# Mutating a minibinder against a bacterial endonuclease

The target is a bacterial DNA/RNA non-specific endonuclease, possibly just one domain of it.

Target sequence: MSDSAFDKTGKLKPNVKYKTGEFGYHGETDELGRLSRSHTDDLKISTKDRLPHKAKTPGKLKGDHAGHIFGDRFGGSADLDNIVSQLSSVNLSKFKKIENQWAKALKEVPPKSVKVDVKVNYKGNDVRPSSFEVLWKINGEPKRLKISNIK

Starting binder: MKNKKKKLKKYKLTFYNAEYPDRVFDVIVIDDEDLEDKILDSIEEFLEKNPGKYGPEDQIDEIIKYLLKKGVILSSEYIKKI

Backbone model:
Amino acid sequence: MSDSAFDKTGKLKPNVKYKTGEFGYHGETDELGRLSRSHTDDLKISTKDRLPHKAKTPGKLKGDHAGHIFGDRFGGSADLDNIVSQLSSVNLSKFKKIENQWAKALKEVPPKSVKVDVKVNYKGNDVRPSSFEVLWKINGEPKRLKISNIK
Amino acid sequence: MKNKKKKLKKYKLTFYNAEYPDRVFDVIVIDDEDLEDKILDSIEEFLEKNPGKYGPEDQIDEIIKYLLKKGVILSSEYIKKI
Repeated sequence: MSDSAFDKTGKLKPNVKYKTGEFGYHGETDELGRLSRSHTDDLKISTKDRLPHKAKTPGKLKGDHAGHIFGDRFGGSADLDNIVSQLSSVNLSKFKKIENQWAKALKEVPPKSVKVDVKVNYKGNDVRPSSFEVLWKINGEPKRLKISNIK
Repeated sequence: MKNKKKKLKKYKLTFYNAEYPDRVFDVIVIDDEDLEDKILDSIEEFLEKNPGKYGPEDQIDEIIKYLLKKGVILSSEYIKKI
């Protein structure tokens, strides 16, 4: 069991599984120490104020945003164990659209259950994600979306 | 000539960026069941047509201009933040 996703230099350790964020969401790294998967069986709404998050993300290109895998409103970590380089359109639109669906489901009366599994893909040895495969279930009904992070 | 009457709605549009404080606008929109998706689709369209063209400070203002030009929002008022 790993207590921290980060080594002494502040970089993600390779081949670890960890818990992260306010609600202990699950994260994983691959053999190159890249954030490769984030998942939870029980997505929750945070009631805490938004926190500043890391701006310097691996492989960040001009115009990229430092984007959460699990958003701040869900209590996602503000550190590199949950923050990656994203196209601004991914951050401001494509991810936000599915997060809005999750938040809407969680705020229903009675709340629906939401499970989320995000795979982070890379090309070769790149440290910047090339795409995200997002699978989720709302009250057990599965949905999926592949989000390209290149262009 | 009279157009079909539309219900207007005030909507709070927020942009998050790690390098500066969040930006919030009060915008007037036509109340529509697909409102949020239409706004996000238009933001996505703008950003994908202009990859890397604007820095973080200018990007948001240019998005607002685009949304106004397309008629997706009818007006905007920047809410000053500290």

All structures and binding effects here are computed, not measured, and may be mistaken.

## 1. A18I/D37Y/L40I

Binder A18 rests on target H53 and A55. On the binder's first helix, D37 grazes target K97, while L40 packs against target S93, K96 and K97. The candidate scores far below its parent, the starting design. No reliable binding mode emerges, and the blame cannot be pinned on one mutation.

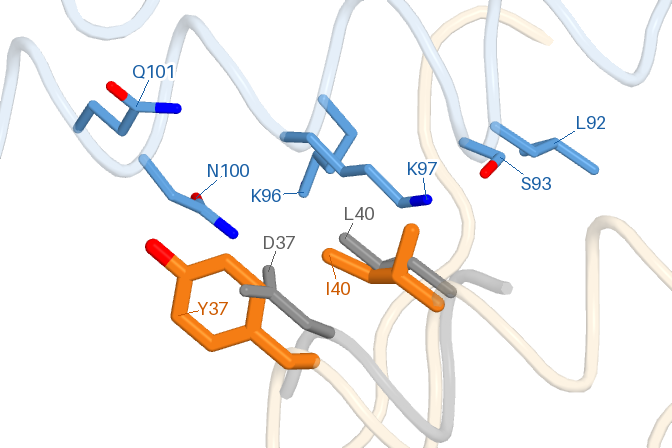
L40I and D37Y near target S93, K96 and K97, with old side chains gray, new ones orange and target residues blue. These views use one predicted model apiece and draw its polar contacts as dashes; the discussion ignores those that don't recur across predictions.

## 2. L47V

Binder L47, further along that helix, covers target S88, S89 and L92. Predicted binding is essentially unchanged, so the parent stays. Valine keeps the serines but no longer reaches target L92, while binder Y16 gains a backbone hydrogen bond to target N91, perhaps compensating.

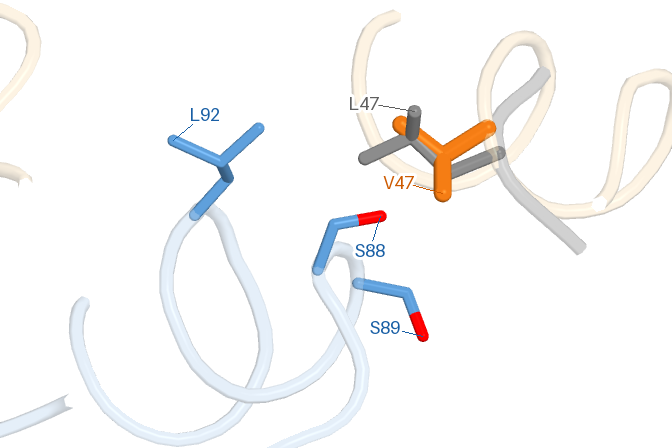
L47V beside target S88, S89 and L92.

## 3. E19W/E36D/D41W

Binder loop residue E19 forms a salt bridge with target K60. On the first helix, E36 brushes target N100 and D41 pairs with target K97. Predicted binding is reduced, and the binder's placement becomes uncertain. Replacing the lysines' acidic partners with bulky, neutral rings is a plausible cause.

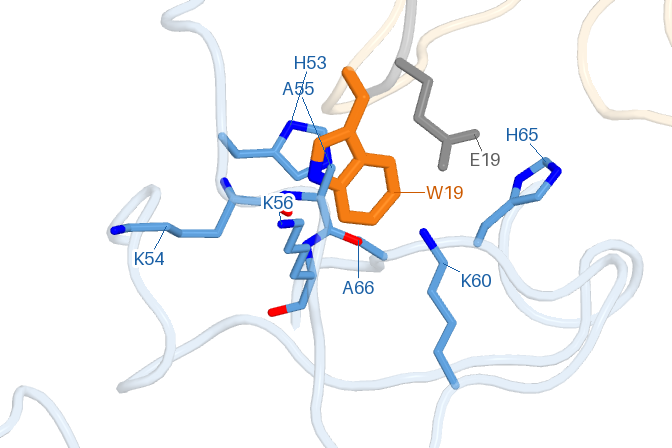
E19W laid onto the parent's pose, near target H53, K60 and H65.

## 4. D22A

D22, on the binder's second strand, makes a salt bridge with target R50. This candidate scores above the parent and replaces it.

Alanine hardly reaches the arginine, but the nearby binder loop shifts: Y16 gains a backbone hydrogen bond to target N91, and N17 packs against target H65 and bonds to the backbone of target A66. Binder A18 leaves target H53 and A55, and binder Q59 loses its bond to target S88. The salt bridge may have held the loop in a less favorable position.

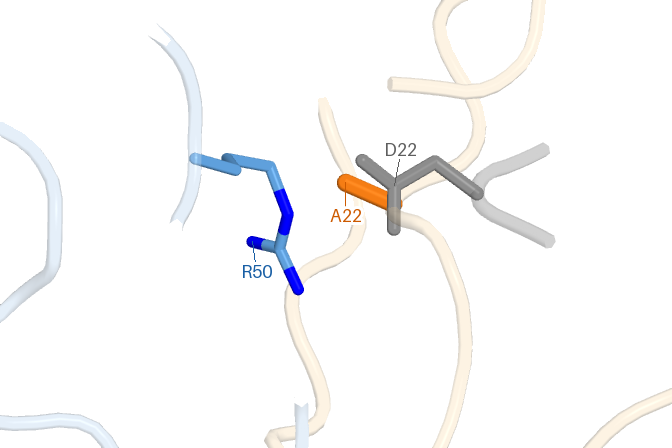
D22A next to target R50.

## 5. D41A/E48D/Q59H

Binder D41 and E48 pair with target K97 and K94, respectively, and Q59, on the binder's second helix, hydrogen-bonds to target H65. Together these mutations are predicted to destabilize the complex severely. No dependable pose remains, possibly because one acid is removed and another shortened opposite the lysines.

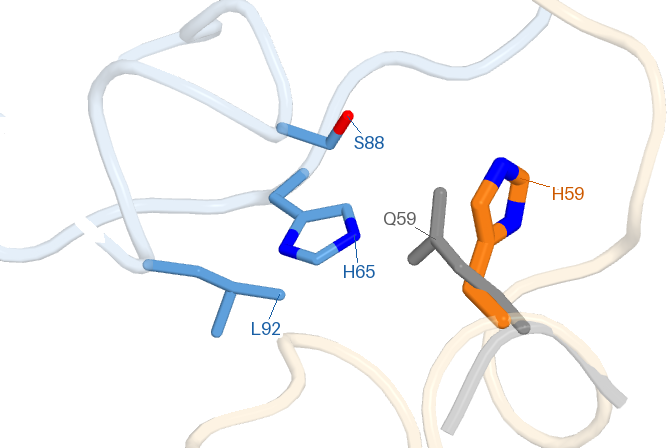
Q59H overlaid on the parent's pose, with target H65, S88 and L92.

## 6. A18G

In the current parent, binder A18 sits against target A66 and I83 and shares a backbone hydrogen bond with that alanine. Glycine scores below it. The new residue only skims target H53, A55 and A66, and neighboring binder residues lose links: N17 to target A66, and E19 to target K60. Without the methyl group this version of the loop may seat less firmly, despite new packing of binder Y20 against target L51 and P52.

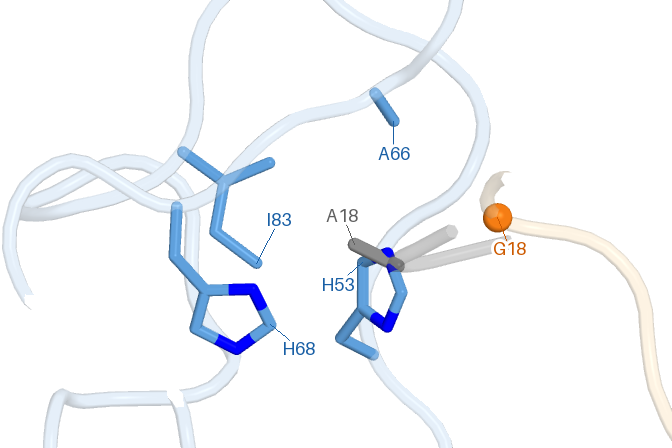
A18G among target H53, A66, H68 and I83.

## 7. A18S/L40Q/Q59Y

Binder A18 contacts target A66 and I83, L40 lies along target S93, K96 and K97, and Q59 bonds to target H65. Predicted binding is sharply reduced, with no well-defined complex. Making nonpolar packing residues polar could contribute, as could the larger side chain at binder position 59.

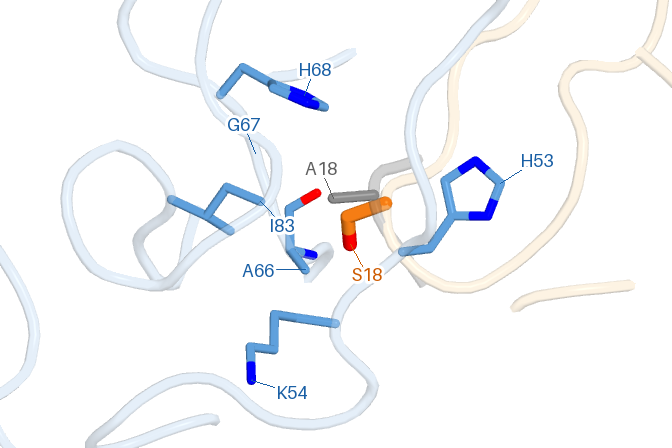
A18S placed on the parent's pose, near target A66, H68 and I83.

## 8. A22G/D37Y/I63P

Binder A22, D37 and second-helix I63 make only glancing contact with target R50, K97 and L92, respectively. The candidate scores far below the parent. Binder Y37 packs against target K97 and hydrogen-bonds to target Q101, but the binder loop loses its hydrogen bonds to target A66. Proline in a helix and glycine in a strand may unsettle the fold enough to outweigh the new contacts.

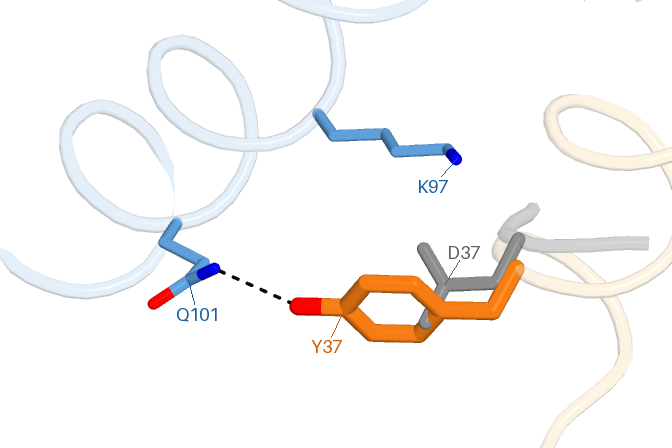
D37Y with target K97 and Q101.

## 9. E36L

Binder E36 only brushes target N100. Leucine here is predicted to destabilize the complex greatly, and the binder can no longer be placed with confidence. The faint original contact does not explain so large an effect.

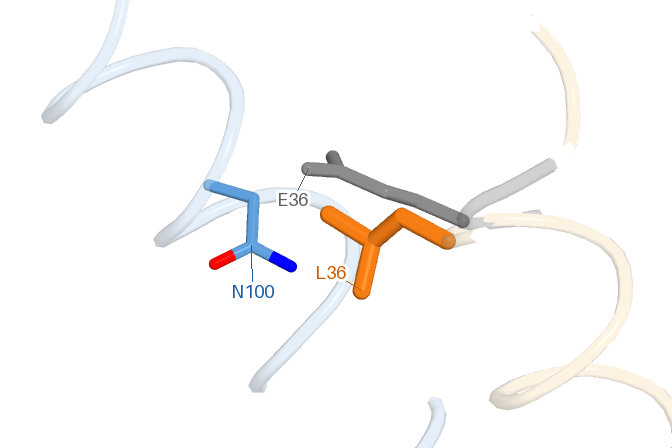
E36L beside target N100.

## 10. Q59Y

Binder Q59 hydrogen-bonds to target H65. With tyrosine as the only mutation, predicted binding is greatly reduced. The ring packs against target H65 and L92, but the hydrogen bond is gone, as is the one from binder N17 to target A66. This spot seems to suit a slim polar side chain better than a ring.

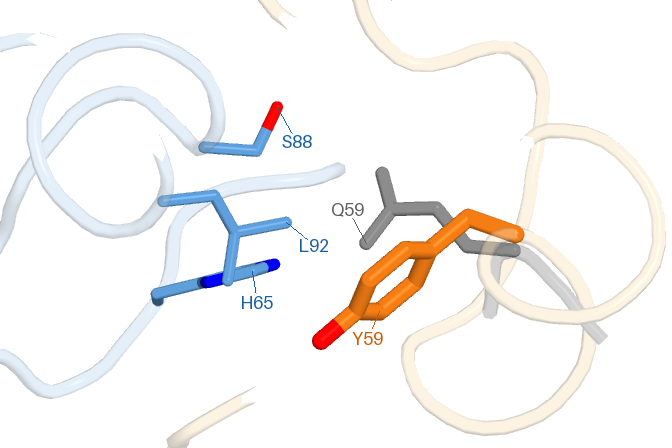
Q59Y near target H65, S88 and L92.

## 11. N17T/A18G/P51V

Binder N17 touches target H65 and bonds to the backbone of target A66, while A18 contacts target A66 and I83. P51, in the loop after the binder's first helix, has no lasting target contact. The candidate scores far above the parent, and all three mutations carry forward.

Binder T17 stays against target H65 and now makes the backbone-to-backbone hydrogen bond with target A66, which G18 merely skims. Binder V51 reaches target K151. Elsewhere, binder E48 and P56 pack against target S89 and H65, respectively, and Q59 bonds to the backbone of target G63, although the binder loses backbone bonds to target K96 and R50.

A18G alone scores below the same parent, so context matters. Glycine may be acceptable once threonine anchors the loop, or the other mutations may simply outweigh its cost.

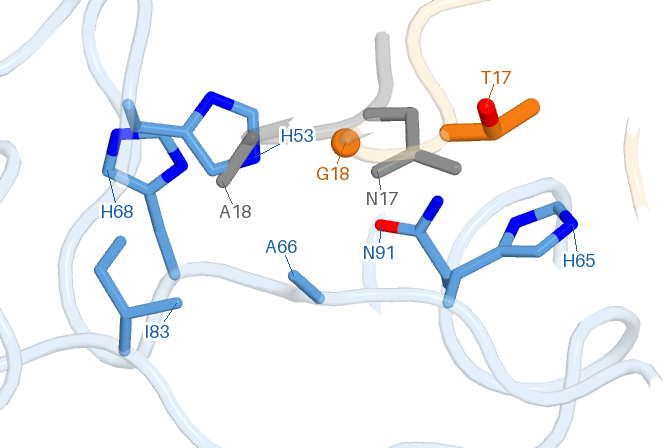
A18G and N17T near target H53, H65 and A66.

## 12. E44L/E48I/K53D

Binder E44 hydrogen-bonds to target S93 and pairs with target K97, E48 pairs with target K94, and loop residue K53 grazes target K62. Predicted binding is strongly reduced, leaving no credible pose. The likely difficulty is that hydrocarbon side chains cannot replace the salt bridges to this lysine-rich target helix.

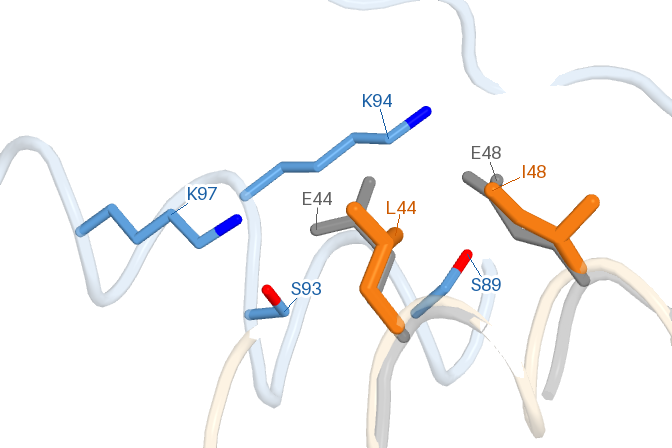
E44L and E48I superposed on the parent's pose, facing target S89, S93, K94 and K97.

## 13. G18P/E19T/E48A

Binder G18 lightly touches target H53, A55 and A66, while E19 and E48 form salt bridges with target K60 and K94. This combination scores far below the parent, and its binding mode is unresolved. Lost charge pairing and a loop stiffened by proline are both possible causes.

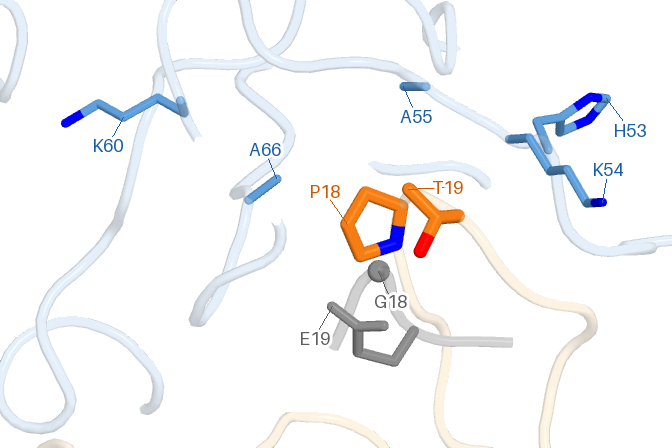
G18P and E19T near target H53, A55, K60 and A66.

## 14. T17N/L47V/Q59L

Binder T17 engages target H65 and A66, L47 covers target S88 and S89, and Q59 bonds to target G63 and H65. The mutations are predicted to destabilize the complex substantially, and no trustworthy pose results. L47V is neutral in the starting design, which casts suspicion on undoing N17T or losing the glutamine's hydrogen bonds, though the background differs.

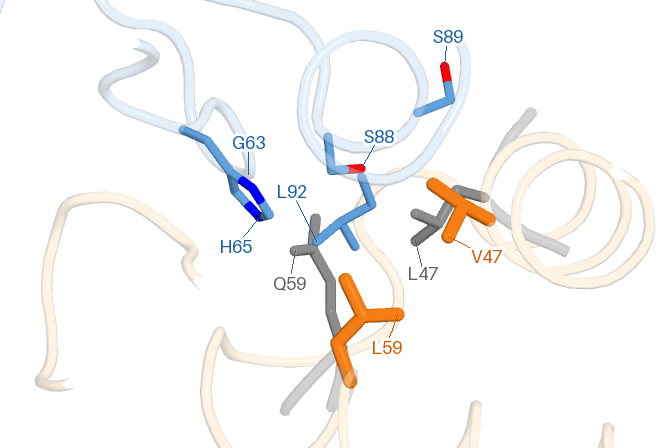
L47V and Q59L with target G63, H65, S88 and S89.

## 15. I43Q

I43, on the binder's first helix, leans against target L92. The candidate scores about level with the parent and is not kept. Glutamine just grazes target L92 and S93, and binder E44 loses its hydrogen bond to that serine, suggesting that neither original interaction is essential.

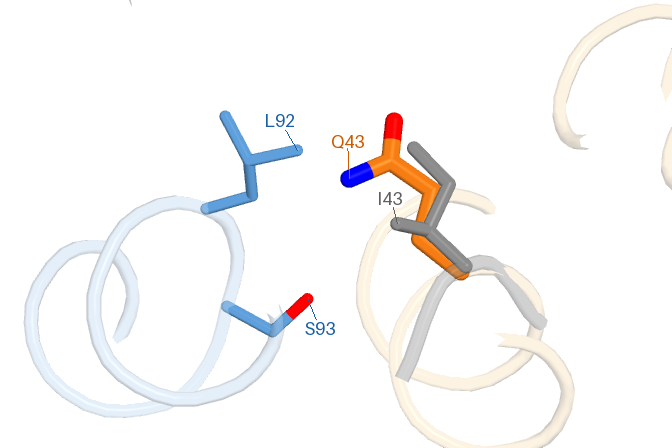
I43Q beside target L92 and S93.

## 16. G18D/G55S/Q59F

Binder G18 skims target H53, A55 and A66, loop residue G55 brushes target K62 and G63, and Q59 bonds to target G63 and H65. Predicted binding is much reduced.

Binder D18 gains a salt bridge to target K60 and a hydrogen bond to the backbone of target A66, but T17 loses its own bond there. Binder F59 packs against target H65 without the glutamine's hydrogen bonds, and F15 and I43 leave target L92. The new contacts apparently fail to repay those lost.

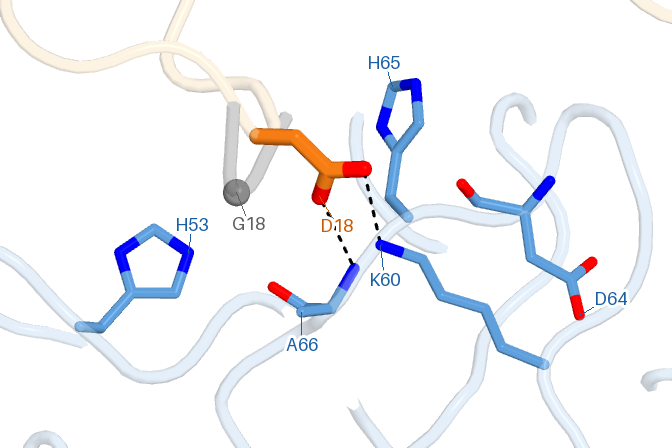
G18D among target K60, H65 and A66.

## 17. E36D

In this parent, binder E36 hydrogen-bonds to target N100. Aspartate leaves predicted binding about unchanged, and the parent is retained. The shorter acid makes no persistent target contact, so the bond looks dispensable. Compared with E36L on the earlier parent, this hints that charge or polarity matters more here than reach.

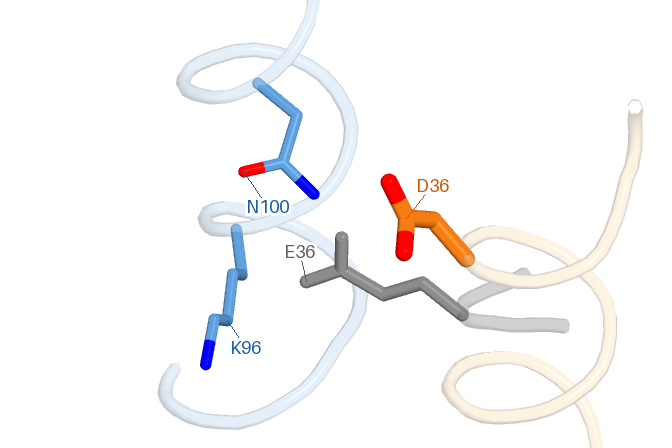
E36D near target K96 and N100.

## 18. T17Y/L47Y/Y54L

Binder T17 contacts target H65 and A66, L47 rests on target S88 and S89, and loop residue Y54 grazes target K62 and G63. The candidate scores far below the parent and has no convincing placement. The new tyrosines may be too large for positions already close against the target.

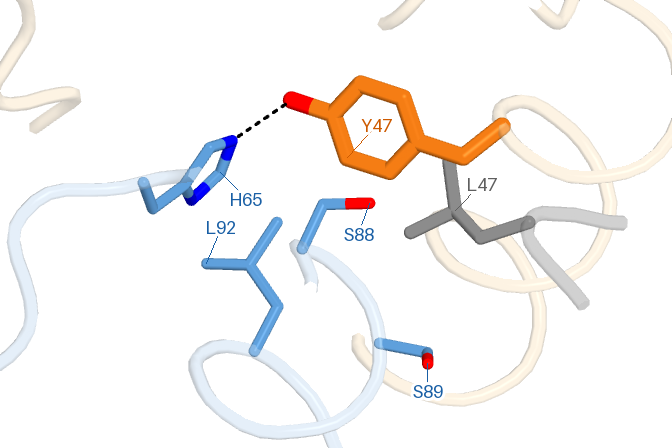
L47Y with target H65, S88, S89 and L92.

## 19. E36P/L40K/E44T

On the binder's first helix, E36 bonds to target N100, L40 packs along target K96 and K97, and E44 engages target S93, K94 and K97. These mutations are predicted to destabilize the complex heavily, leaving the pose uncertain. Removing acids and adding a lysine opposite the target's lysines probably spoils the charge match, and proline may distort the helix.

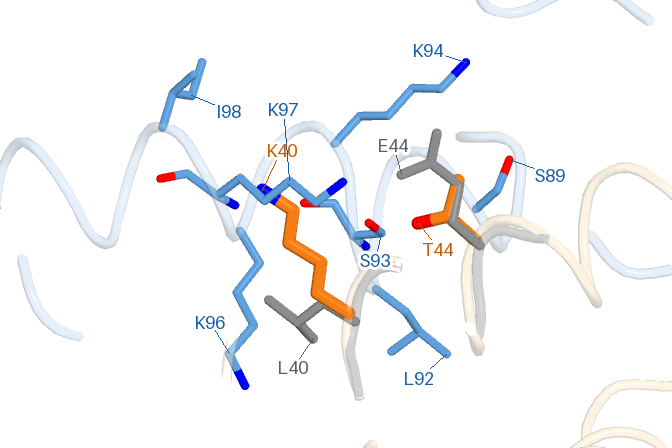
L40K and E44T laid onto the parent's pose, facing target S93, K94, K96 and K97.

## The final design and what the predictions favor

Candidate 11 is the best overall. It carries N17T/A18G/D22A/P51V and scores far above the starting design.

Final binder: MKNKKKKLKKYKLTFYTGEYPARVFDVIVIDDEDLEDKILDSIEEFLEKNVGKYGPEDQIDEIIKYLLKKGVILSSEYIKKI

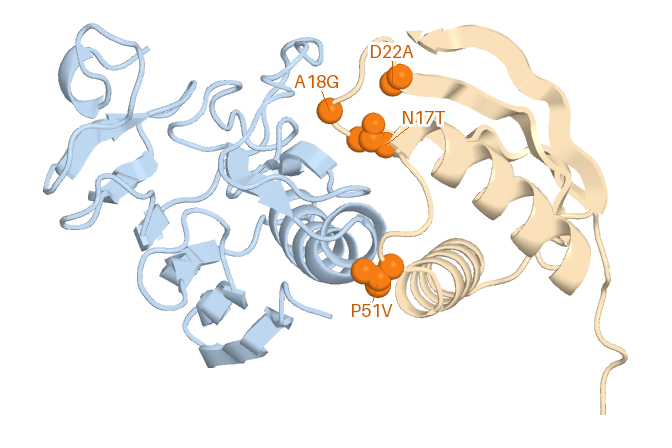
The final complex, with the target pale blue, the binder pale orange and side chains that differ from the start as orange spheres.

The predictions favor an acidic binder face opposite the target's lysines: E19 for target K60, D41 and E44 for target K97, and E48 for target K94. Nonpolar binder L40 packs along target K96 and K97. The evidence for these positions comes only from combined mutations. Binder position 36 accepts either acid, while 43 tolerates glutamine and 47 tolerates valine, at least in the starting design.

Around target G63, H65 and A66, the preferred binder has a slim, hydrogen-bonding glutamine at 59 and a loop that pairs backbone to backbone with the target. Binder T17 and G18 are favored as a set with V51, which packs against target K151. Alanine is preferred to aspartate at binder position 22, even at the cost of a salt bridge.

The predictions argue against leucine at binder position 36, tyrosine at 59 and A18G on its own. Less directly, they disfavor stripping the lysine-facing acids, crowding positions 17 and 47 with rings, and putting proline in the binder's helices.